Sequence edits to a nanobody directed at a nucleotidyltransferase domain-containing protein

The target was a nucleotidyltransferase domain-containing protein from Gammaproteobacteria.

Target sequence: MIEQDFIRCKRQLLKLAEADPQINALWLYGSHAKGLAHEYSDLDLAVQFTRHETDVFTRRMRPEMLLIDWQQSLQLGDGQLSVIDLMQAPILLGIEVIQANTLWYCRERGLMMQGVGKIMSRYEIDYLQQEKITAAEGYGR

Starting nanobody, numbered sequentially along the chain: EVQLVESGGGLVQAGESLRLSCAASGSISSFPIIGWYRQPPGKQREGVAAISSRGIALYAESVKGRFAISKANAKNTVYLQMNSLRPEDTAVYYCKVNLVYDAYWGQGTQVTVSS

The two are predicted to dock like this:
Amino acid sequence: MIEQDFIRCKRQLLKLAEADPQINALWLYGSHAKGLAHEYSDLDLAVQFTRHETDVFTRRMRPEMLLIDWQQSLQLGDGQLSVIDLMQAPILLGIEVIQANTLWYCRERGLMMQGVGKIMSRYEIDYLQQEKITAAEGYGR
Amino acid sequence: EVQLVESGGGLVQAGESLRLSCAASGSISSFPIIGWYRQPPGKQREGVAAISSRGIALYAESVKGRFAISKANAKNTVYLQMNSLRPEDTAVYYCKVNLVYDAYWGQGTQVTVSS
Repeated sequence: MIEQDFIRCKRQLLKLAEADPQINALWLYGSHAKGLAHEYSDLDLAVQFTRHETDVFTRRMRPEMLLIDWQQSLQLGDGQLSVIDLMQAPILLGIEVIQANTLWYCRERGLMMQGVGKIMSRYEIDYLQQEKITAAEGYGR
Repeated sequence: EVQLVESGGGLVQAGESLRLSCAASGSISSFPIIGWYRQPPGKQREGVAAISSRGIALYAESVKGRFAISKANAKNTVYLQMNSLRPEDTAVYYCKVNLVYDAYWGQGTQVTVSS
């Protein structure tokens, strides 16, 4: 995505997120957040929704609905935009979003920090402990 | 508080069409997500279709191309057009609204599709 389109999309996305009370927080991640983007780089976005959805169908549909709506609103084609639900992302992808440290919008900071905290706790328990077990098994071969 | 009333269920033959309606007590233009769900006999309730406040519609894979969700904001009503019905579409169909902090269900309407 060229710089002019990126600046336009960022401005519009801030307005769209503020206008949608379902969205608590919006992050940029991927190549644009790292300063490694080129003209064919897609815009990688992560969203924290205000309410945890217990219904599996609606939970899966929310980020897809945002993707379609935002592609239309931003006049973007297929493959130019990615939208993920941060709280449903694989642990390592969630950590990538947090480490990129590029929060574009936040409605309620307390809720945002609780979500970040859950991801960091999952990473420590499920990933770092697995690395210790795998390293011990490999070492003892 | 939102009240939802489904209607339009009934007995139809396979291959026929049926249109379900969900009338809401509140303004549906402000509801973030409205969906149709179904509970087949002896099975868990499953999602069928959903529509956002901005009109983006999504479907379960099993109904894509056969079912269409739509809304009439002026009538506070959401529709499910069900075409090319199959016996496996037999279920109680429920309407659900998702607000920012709450969700509400209708009482359901029976759809029975015979061979």

All structures, and the effect of each sequence change, were inferred from computational predictions and were not measured.

In trial 1, the binder with Lys96Arg in CDR3 was a stronger predicted hit than its parent, the starting design. Lys96 had formed salt bridges with target Glu53 and Asp55. Arginine kept the Glu53 bridge and hydrogen-bonded to target Thr58, while binder Asn98 gained a hydrogen bond to Glu53. These additions apparently outweighed the lost Asp55 bridge and the nearby positive charge of target Arg51. The variant became the parent.

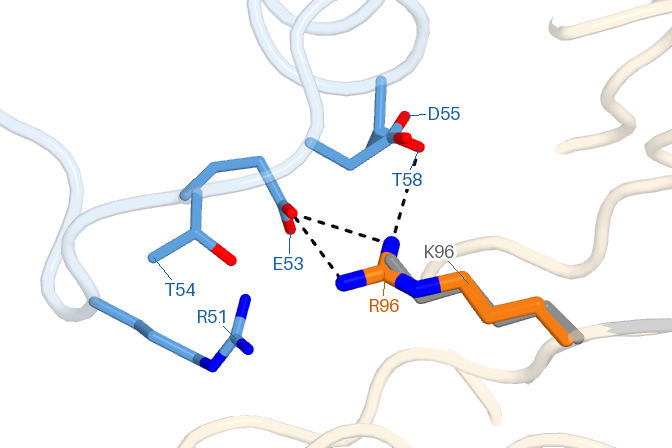
Lys96Arg beside target Arg51, Glu53, Asp55 and Thr58, with the old side chain gray, the new one orange and target residues blue. Only one of the repeated predictions is pictured each time, with dashes for its possible hydrogen bonds; the description keeps to bonds found in a majority of the models.

In trial 2, the variant combining Ile33Tyr in CDR1 with Ser52Asn in CDR2 was predicted to bind less tightly than the parent. Ile33 had lain against the target's helical Thr58, Arg62 and Met65, whereas tyrosine retained only Met65. Asn52 sat closer against Met65 than serine had, but binder Ile56 lost target Asp69, and binder Asn98 its bond to Glu53. Neither edit was kept.

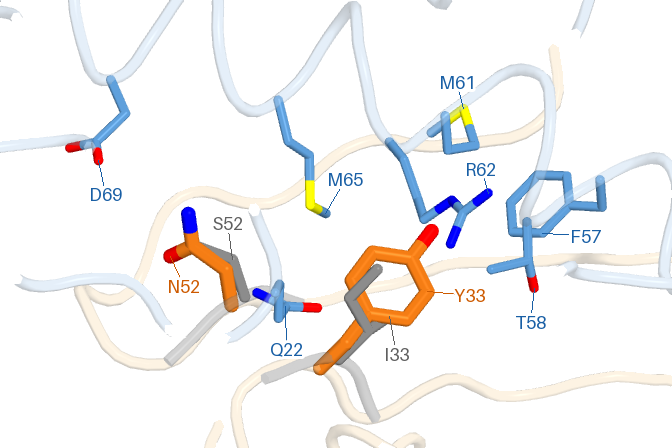
Ile33Tyr and Ser52Asn near target Thr58, Arg62, Met65 and Asp69.

In trial 3, modelled binding fell sharply after Asn98Asp in CDR3. Aspartate gained a salt bridge with target Arg51, but replaced the hydrogen bond to target Glu53 with a close approach of negative charges. That repulsion probably cost more than the bridge supplied, and the edit was discarded.

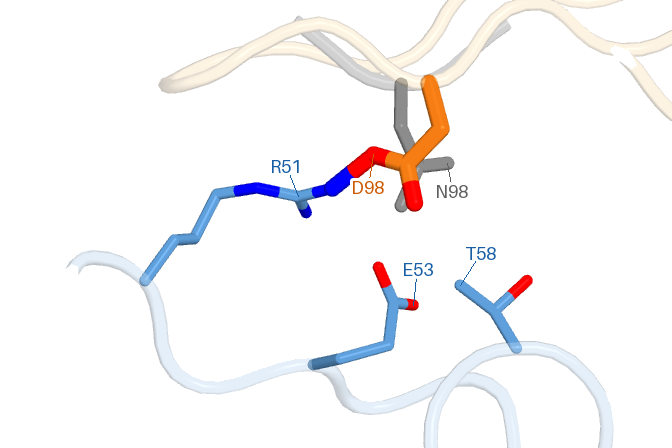
Asn98Asp with target Arg51, Glu53 and Thr58.

In trial 4, the Arg96Lys and Asn98Ile variant had far lower computed affinity than the parent. The binder shifted on the target, leaving Lys96 without a stable partner and Ile98 against target Met65. Both positions lost their links to target Glu53, which may have anchored the original pose. The pair was dropped.

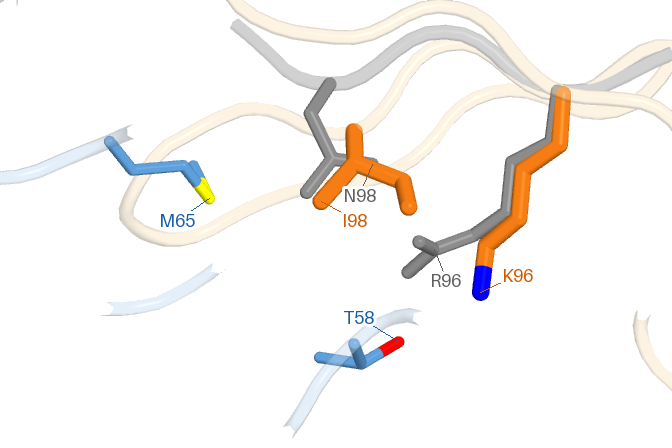
Arg96Lys and Asn98Ile near target Thr58 and Met65, with the old binder laid onto the new pose.

In trial 5, the complex bearing Ser52Asn and Arg54Asn in CDR2 was predicted to be tighter than the parent's. Arg54 had formed a salt bridge with target Asp69 and a hydrogen bond to target Ser73. Both were lost, but each new asparagine hydrogen-bonded to Asp69, and Asn52 also rested on target Met65. Short amides seemed to suit this acidic site, although neither edit was tested alone. Both were carried into the new parent.

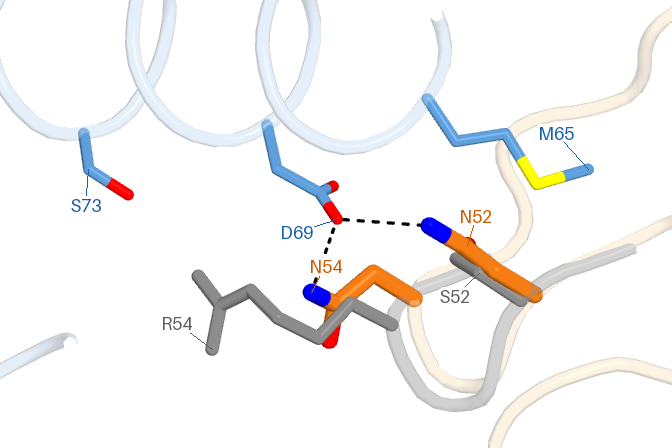
Ser52Asn and Arg54Asn with target Met65, Asp69 and Ser73.

In trial 6, Leu99Asn in CDR3 lowered predicted binding. Both side chains only grazed target Arg51, but binder Ile56, Asn98 and Tyr101 lost their contacts with target Met65, Glu53 and Thr50, respectively. The effect therefore appeared indirect, perhaps through loop shape. Leucine was retained.

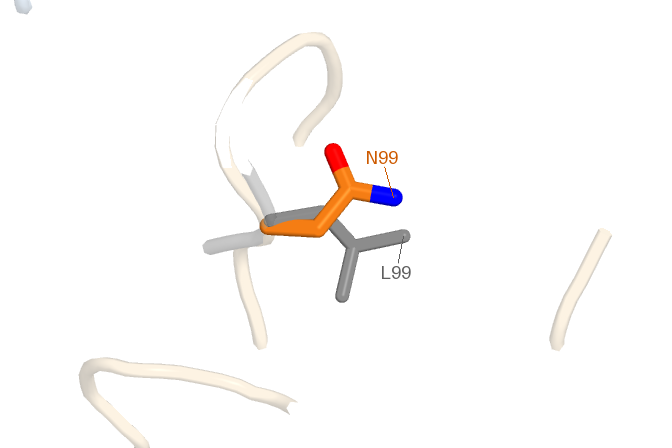
Leu99Asn, with no target residue close enough to be drawn.

In trial 7, the binder with Asn52Glu was a much weaker predicted hit, and no reliable pose emerged. Asn52 had touched target Met65 and hydrogen-bonded to target Asp69. A longer, negatively charged side chain would probably repel that aspartate, so far as the parent's structure could indicate. Asparagine stayed.

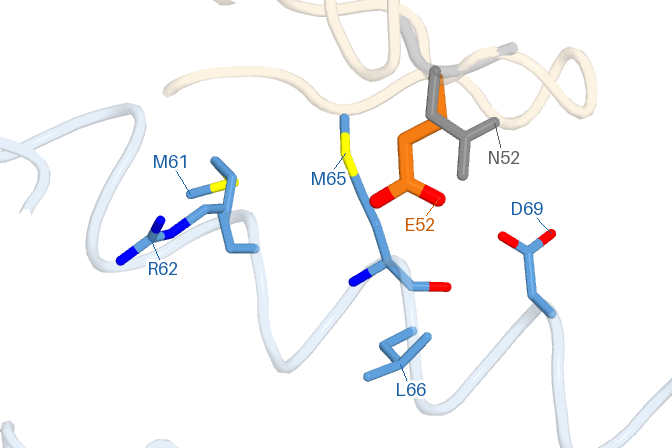
Asn52Glu near target Met65 and Asp69, with the variant laid onto the earlier design's pose.

In trial 8, the CDR2 variant with Ile51Leu and Ile56Asn was predicted to bind less tightly. Binder position 51 remained marginal to the interface. Ile56 had covered target Met65 and Ile68; asparagine kept Ile68 and hydrogen-bonded to target Asp69 and Gln72, but left Met65. The polar bonds may not have repaid the lost hydrophobic contact, though the leucine could also have contributed. Neither edit was adopted.

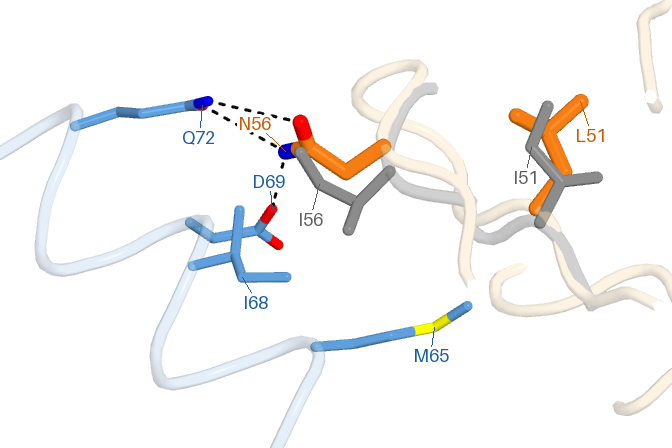
Ile51Leu and Ile56Asn with target Met65, Ile68, Asp69 and Gln72.

In trial 9, modelled binding after Ile33Tyr and Asn98Ser moved neither up nor down appreciably. Tyr33 preserved the isoleucine's contacts and added a hydrogen bond to target Gln22. Ser98 kept the bond to target Glu53 and added one to target Arg51. A richer set of contacts thus brought no net gain, and the parent stood.

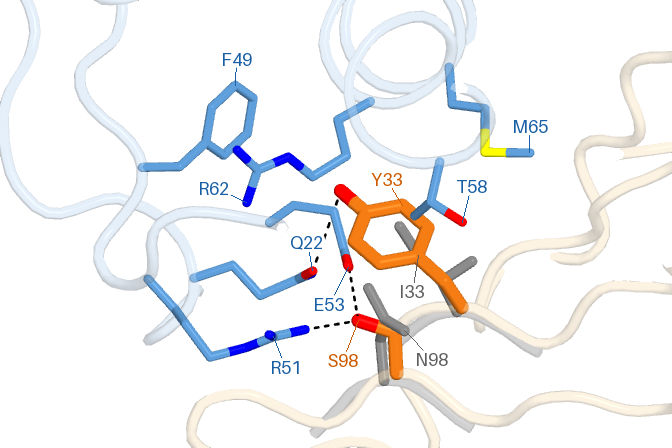
Ile33Tyr and Asn98Ser with target Gln22, Arg51, Glu53, Thr58, Arg62 and Met65.

In trial 10, the CDR3 variant with Arg96Leu and Tyr101Arg had far lower computed affinity and could not be placed on the target with confidence. Leucine could not reproduce the bonds from Arg96 to target Glu53 and Thr58, and Arg101 removed the aromatic side chain that had rested on target Thr50. Either change might have been responsible, and both were discarded.

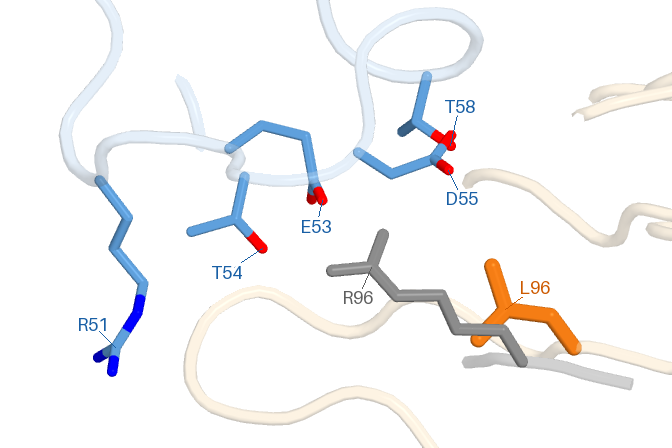
Arg96Leu beside target Arg51, Glu53, Asp55 and Thr58.

In trial 11, the complex bearing Leu99Asn and Ala103Asp in CDR3 was predicted to be about as tight as the parent's. Previously marginal, both positions now engaged target Arg51, Asp103 by a salt bridge and Asn99 through its backbone. However, binder Ile33 lost target Met65, and framework Tyr37 lost its bond to target Asp55 and its contact with target Phe57. Since Leu99Asn alone had been unfavorable, aspartate may have compensated for it. The parent was unchanged.

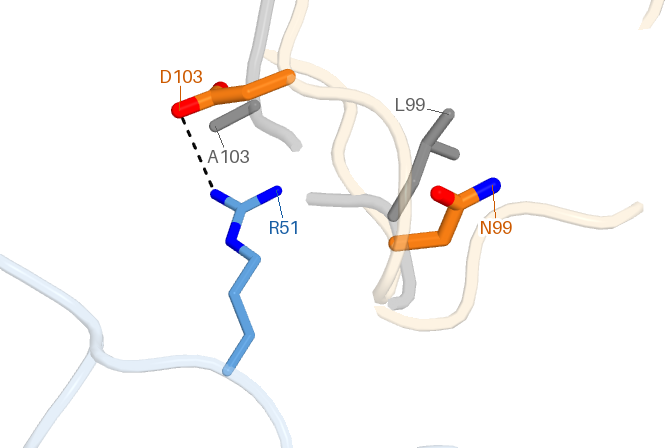
Leu99Asn and Ala103Asp with target Arg51.

In trial 12, Ile33Tyr alone reduced predicted binding. Tyrosine kept target Met65 and reached Met61 but gave up Thr58 and Arg62, while binder Ile56 also lost Met65. Its contacts had differed from one variant to the next, suggesting that the ring fitted here less readily than the compact isoleucine, which was retained.

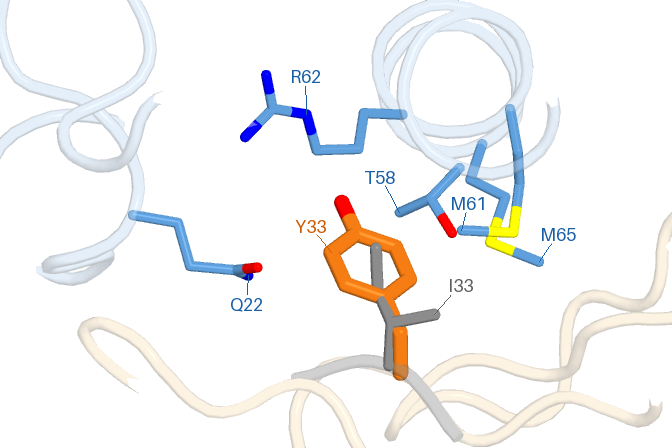
Ile33Tyr with target Thr58, Met61, Arg62 and Met65.

In trial 13, the binder with Asp102Trp in CDR3 was a weaker predicted hit. Both residues made only glancing contact with target Arg51, so the contacts did not explain the result. The edit was dropped.

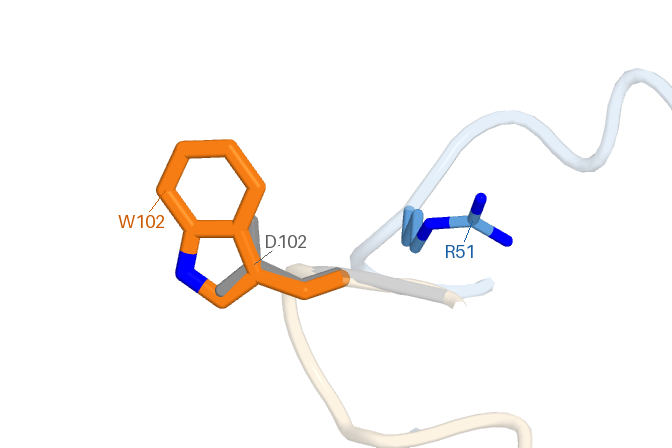
Asp102Trp near target Arg51.

In trial 14, the Ile33Arg variant was predicted to bind far less tightly. Arginine hydrogen-bonded to target Gln22 and still touched Arg62 and Met65, but left Thr58, and binder Asn52 and Ile56 both lost Met65. A long, charged side chain probably disturbed the packing around this methionine. Isoleucine stayed.

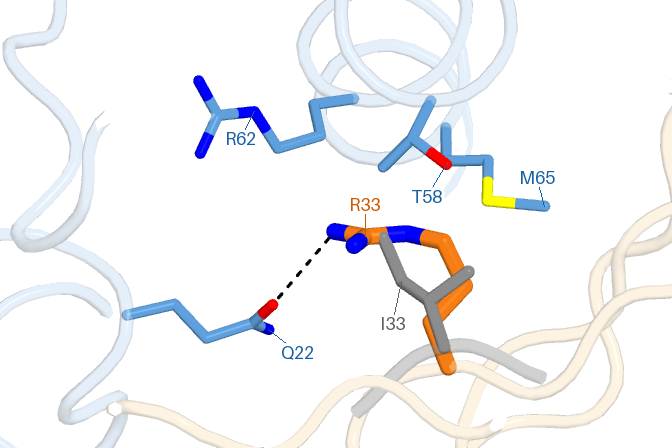
Ile33Arg with target Gln22, Thr58, Arg62 and Met65.

In trial 15, modelled binding dropped steeply after Leu58Asp in CDR2, and no dependable pose was found. Leu58 had lain against target Met61, Glu64 and Met65. Aspartate would be expected to forfeit that hydrophobic contact and bring a negative charge close to Glu64. It was not kept.

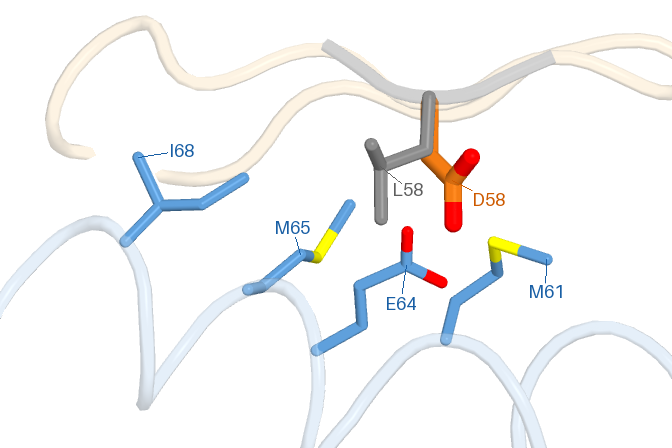
Leu58Asp near target Met61, Glu64 and Met65, with the variant laid onto the earlier design's pose.

In trial 16, the Arg96Lys and Asn98Asp variant had lower computed affinity. Lysine preserved the salt bridge with target Glu53 but lacked arginine's hydrogen bond to target Thr58. Asp98 again paired with target Arg51 while sitting close to the like charge of Glu53. The result agreed with the single edits in trials 1 and 3, and the parent stood.

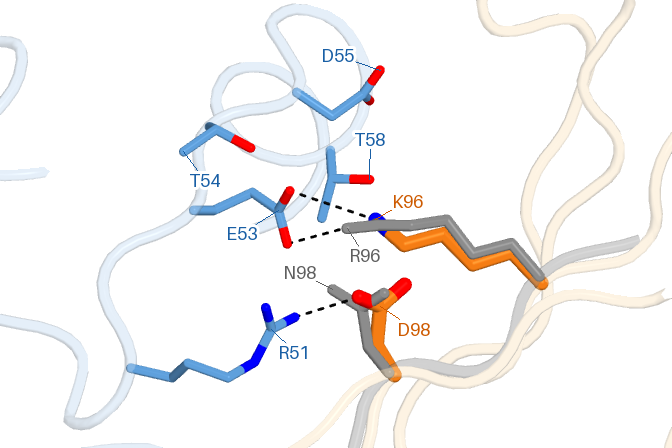
Arg96Lys and Asn98Asp with target Arg51, Glu53 and Thr58.

In trial 17, the complex bearing Asn98Arg and Tyr101Leu was predicted to differ little in strength from the parent's. Arg98 turned the hydrogen bond with target Glu53 into a salt bridge and touched target Thr58. Leu101 gave up the tyrosine's contact with target Thr50, instead resting on target Arg51 and bonding to it through the backbone. Gains and losses may have balanced, and neither edit was adopted.

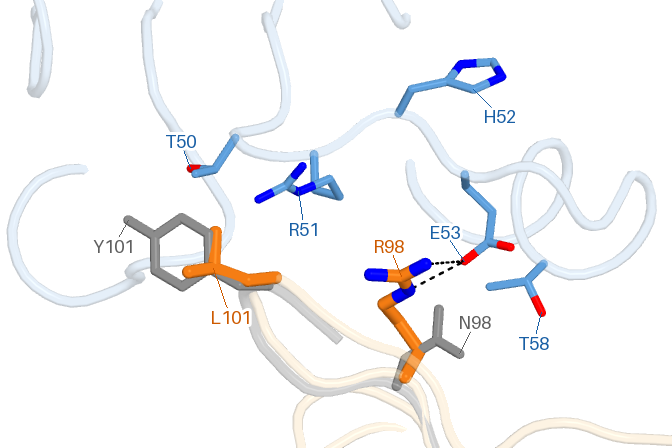
Asn98Arg and Tyr101Leu with target Thr50, Arg51, Glu53 and Thr58.

In trial 18, Asn98Ser alone raised predicted binding. Asparagine had hydrogen-bonded only to target Glu53, whereas serine also bonded to target Arg51. The backbone of binder Leu99 bonded to Arg51 as well, and binder Arg96 settled against target Asp55. A small hydroxyl, able to donate and accept hydrogen bonds, seemed well suited to these oppositely charged neighbors. In trial 9 its benefit had probably been offset by Ile33Tyr. The edit was kept.

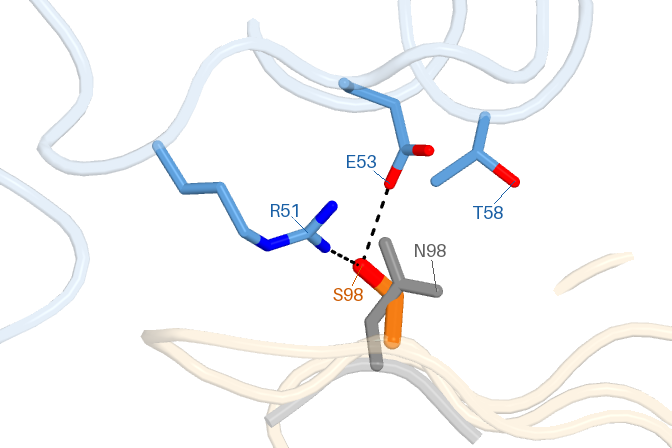
Asn98Ser with target Arg51, Glu53 and Thr58.

The best design overall carried Ser52Asn, Arg54Asn, Lys96Arg and Asn98Ser. It was predicted to bind far better than the starting nanobody, with a confidently modelled interface.

Final sequence: EVQLVESGGGLVQAGESLRLSCAASGSISSFPIIGWYRQPPGKQREGVAAINSNGIALYAESVKGRFAISKANAKNTVYLQMNSLRPEDTAVYYCRVSLVYDAYWGQGTQVTVSS

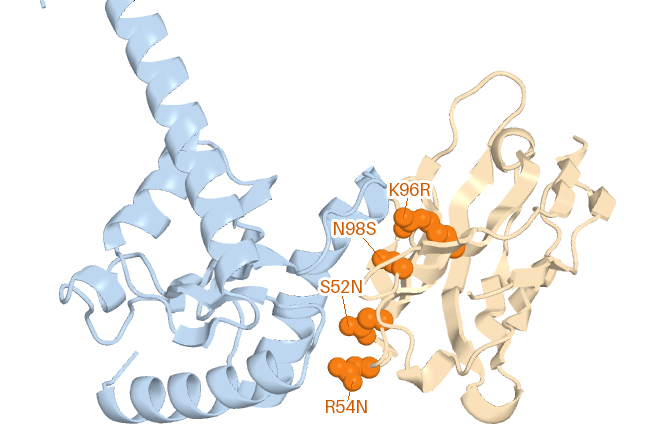
The final complex, with the target pale blue, the binder pale orange and side chains that differ from the start shown as orange spheres.

On the target's helical surface around Met61, Met65 and Ile68, the predictions favored aliphatic side chains at binder Ile33, Ile56 and Leu58, together with neutral amides at binder 52 and 54 facing target Asp69. At the charged target loop, they favored binder Arg96 reaching Glu53 and Thr58, and binder Ser98 spanning Arg51 and Glu53, with Leu99 retained beside it. Binder Pro32, Tyr37, Val100 and Tyr101 completed the interface, though none was varied alone.

The predictions argued against acidic residues at binder 52, 58 and 98, each near a target carboxylate, against tyrosine or arginine at 33, and against tryptophan at 102. New hydrogen bonds or salt bridges generally did not help when they came with a neighboring like-charge clash or with lost packing on target Met65.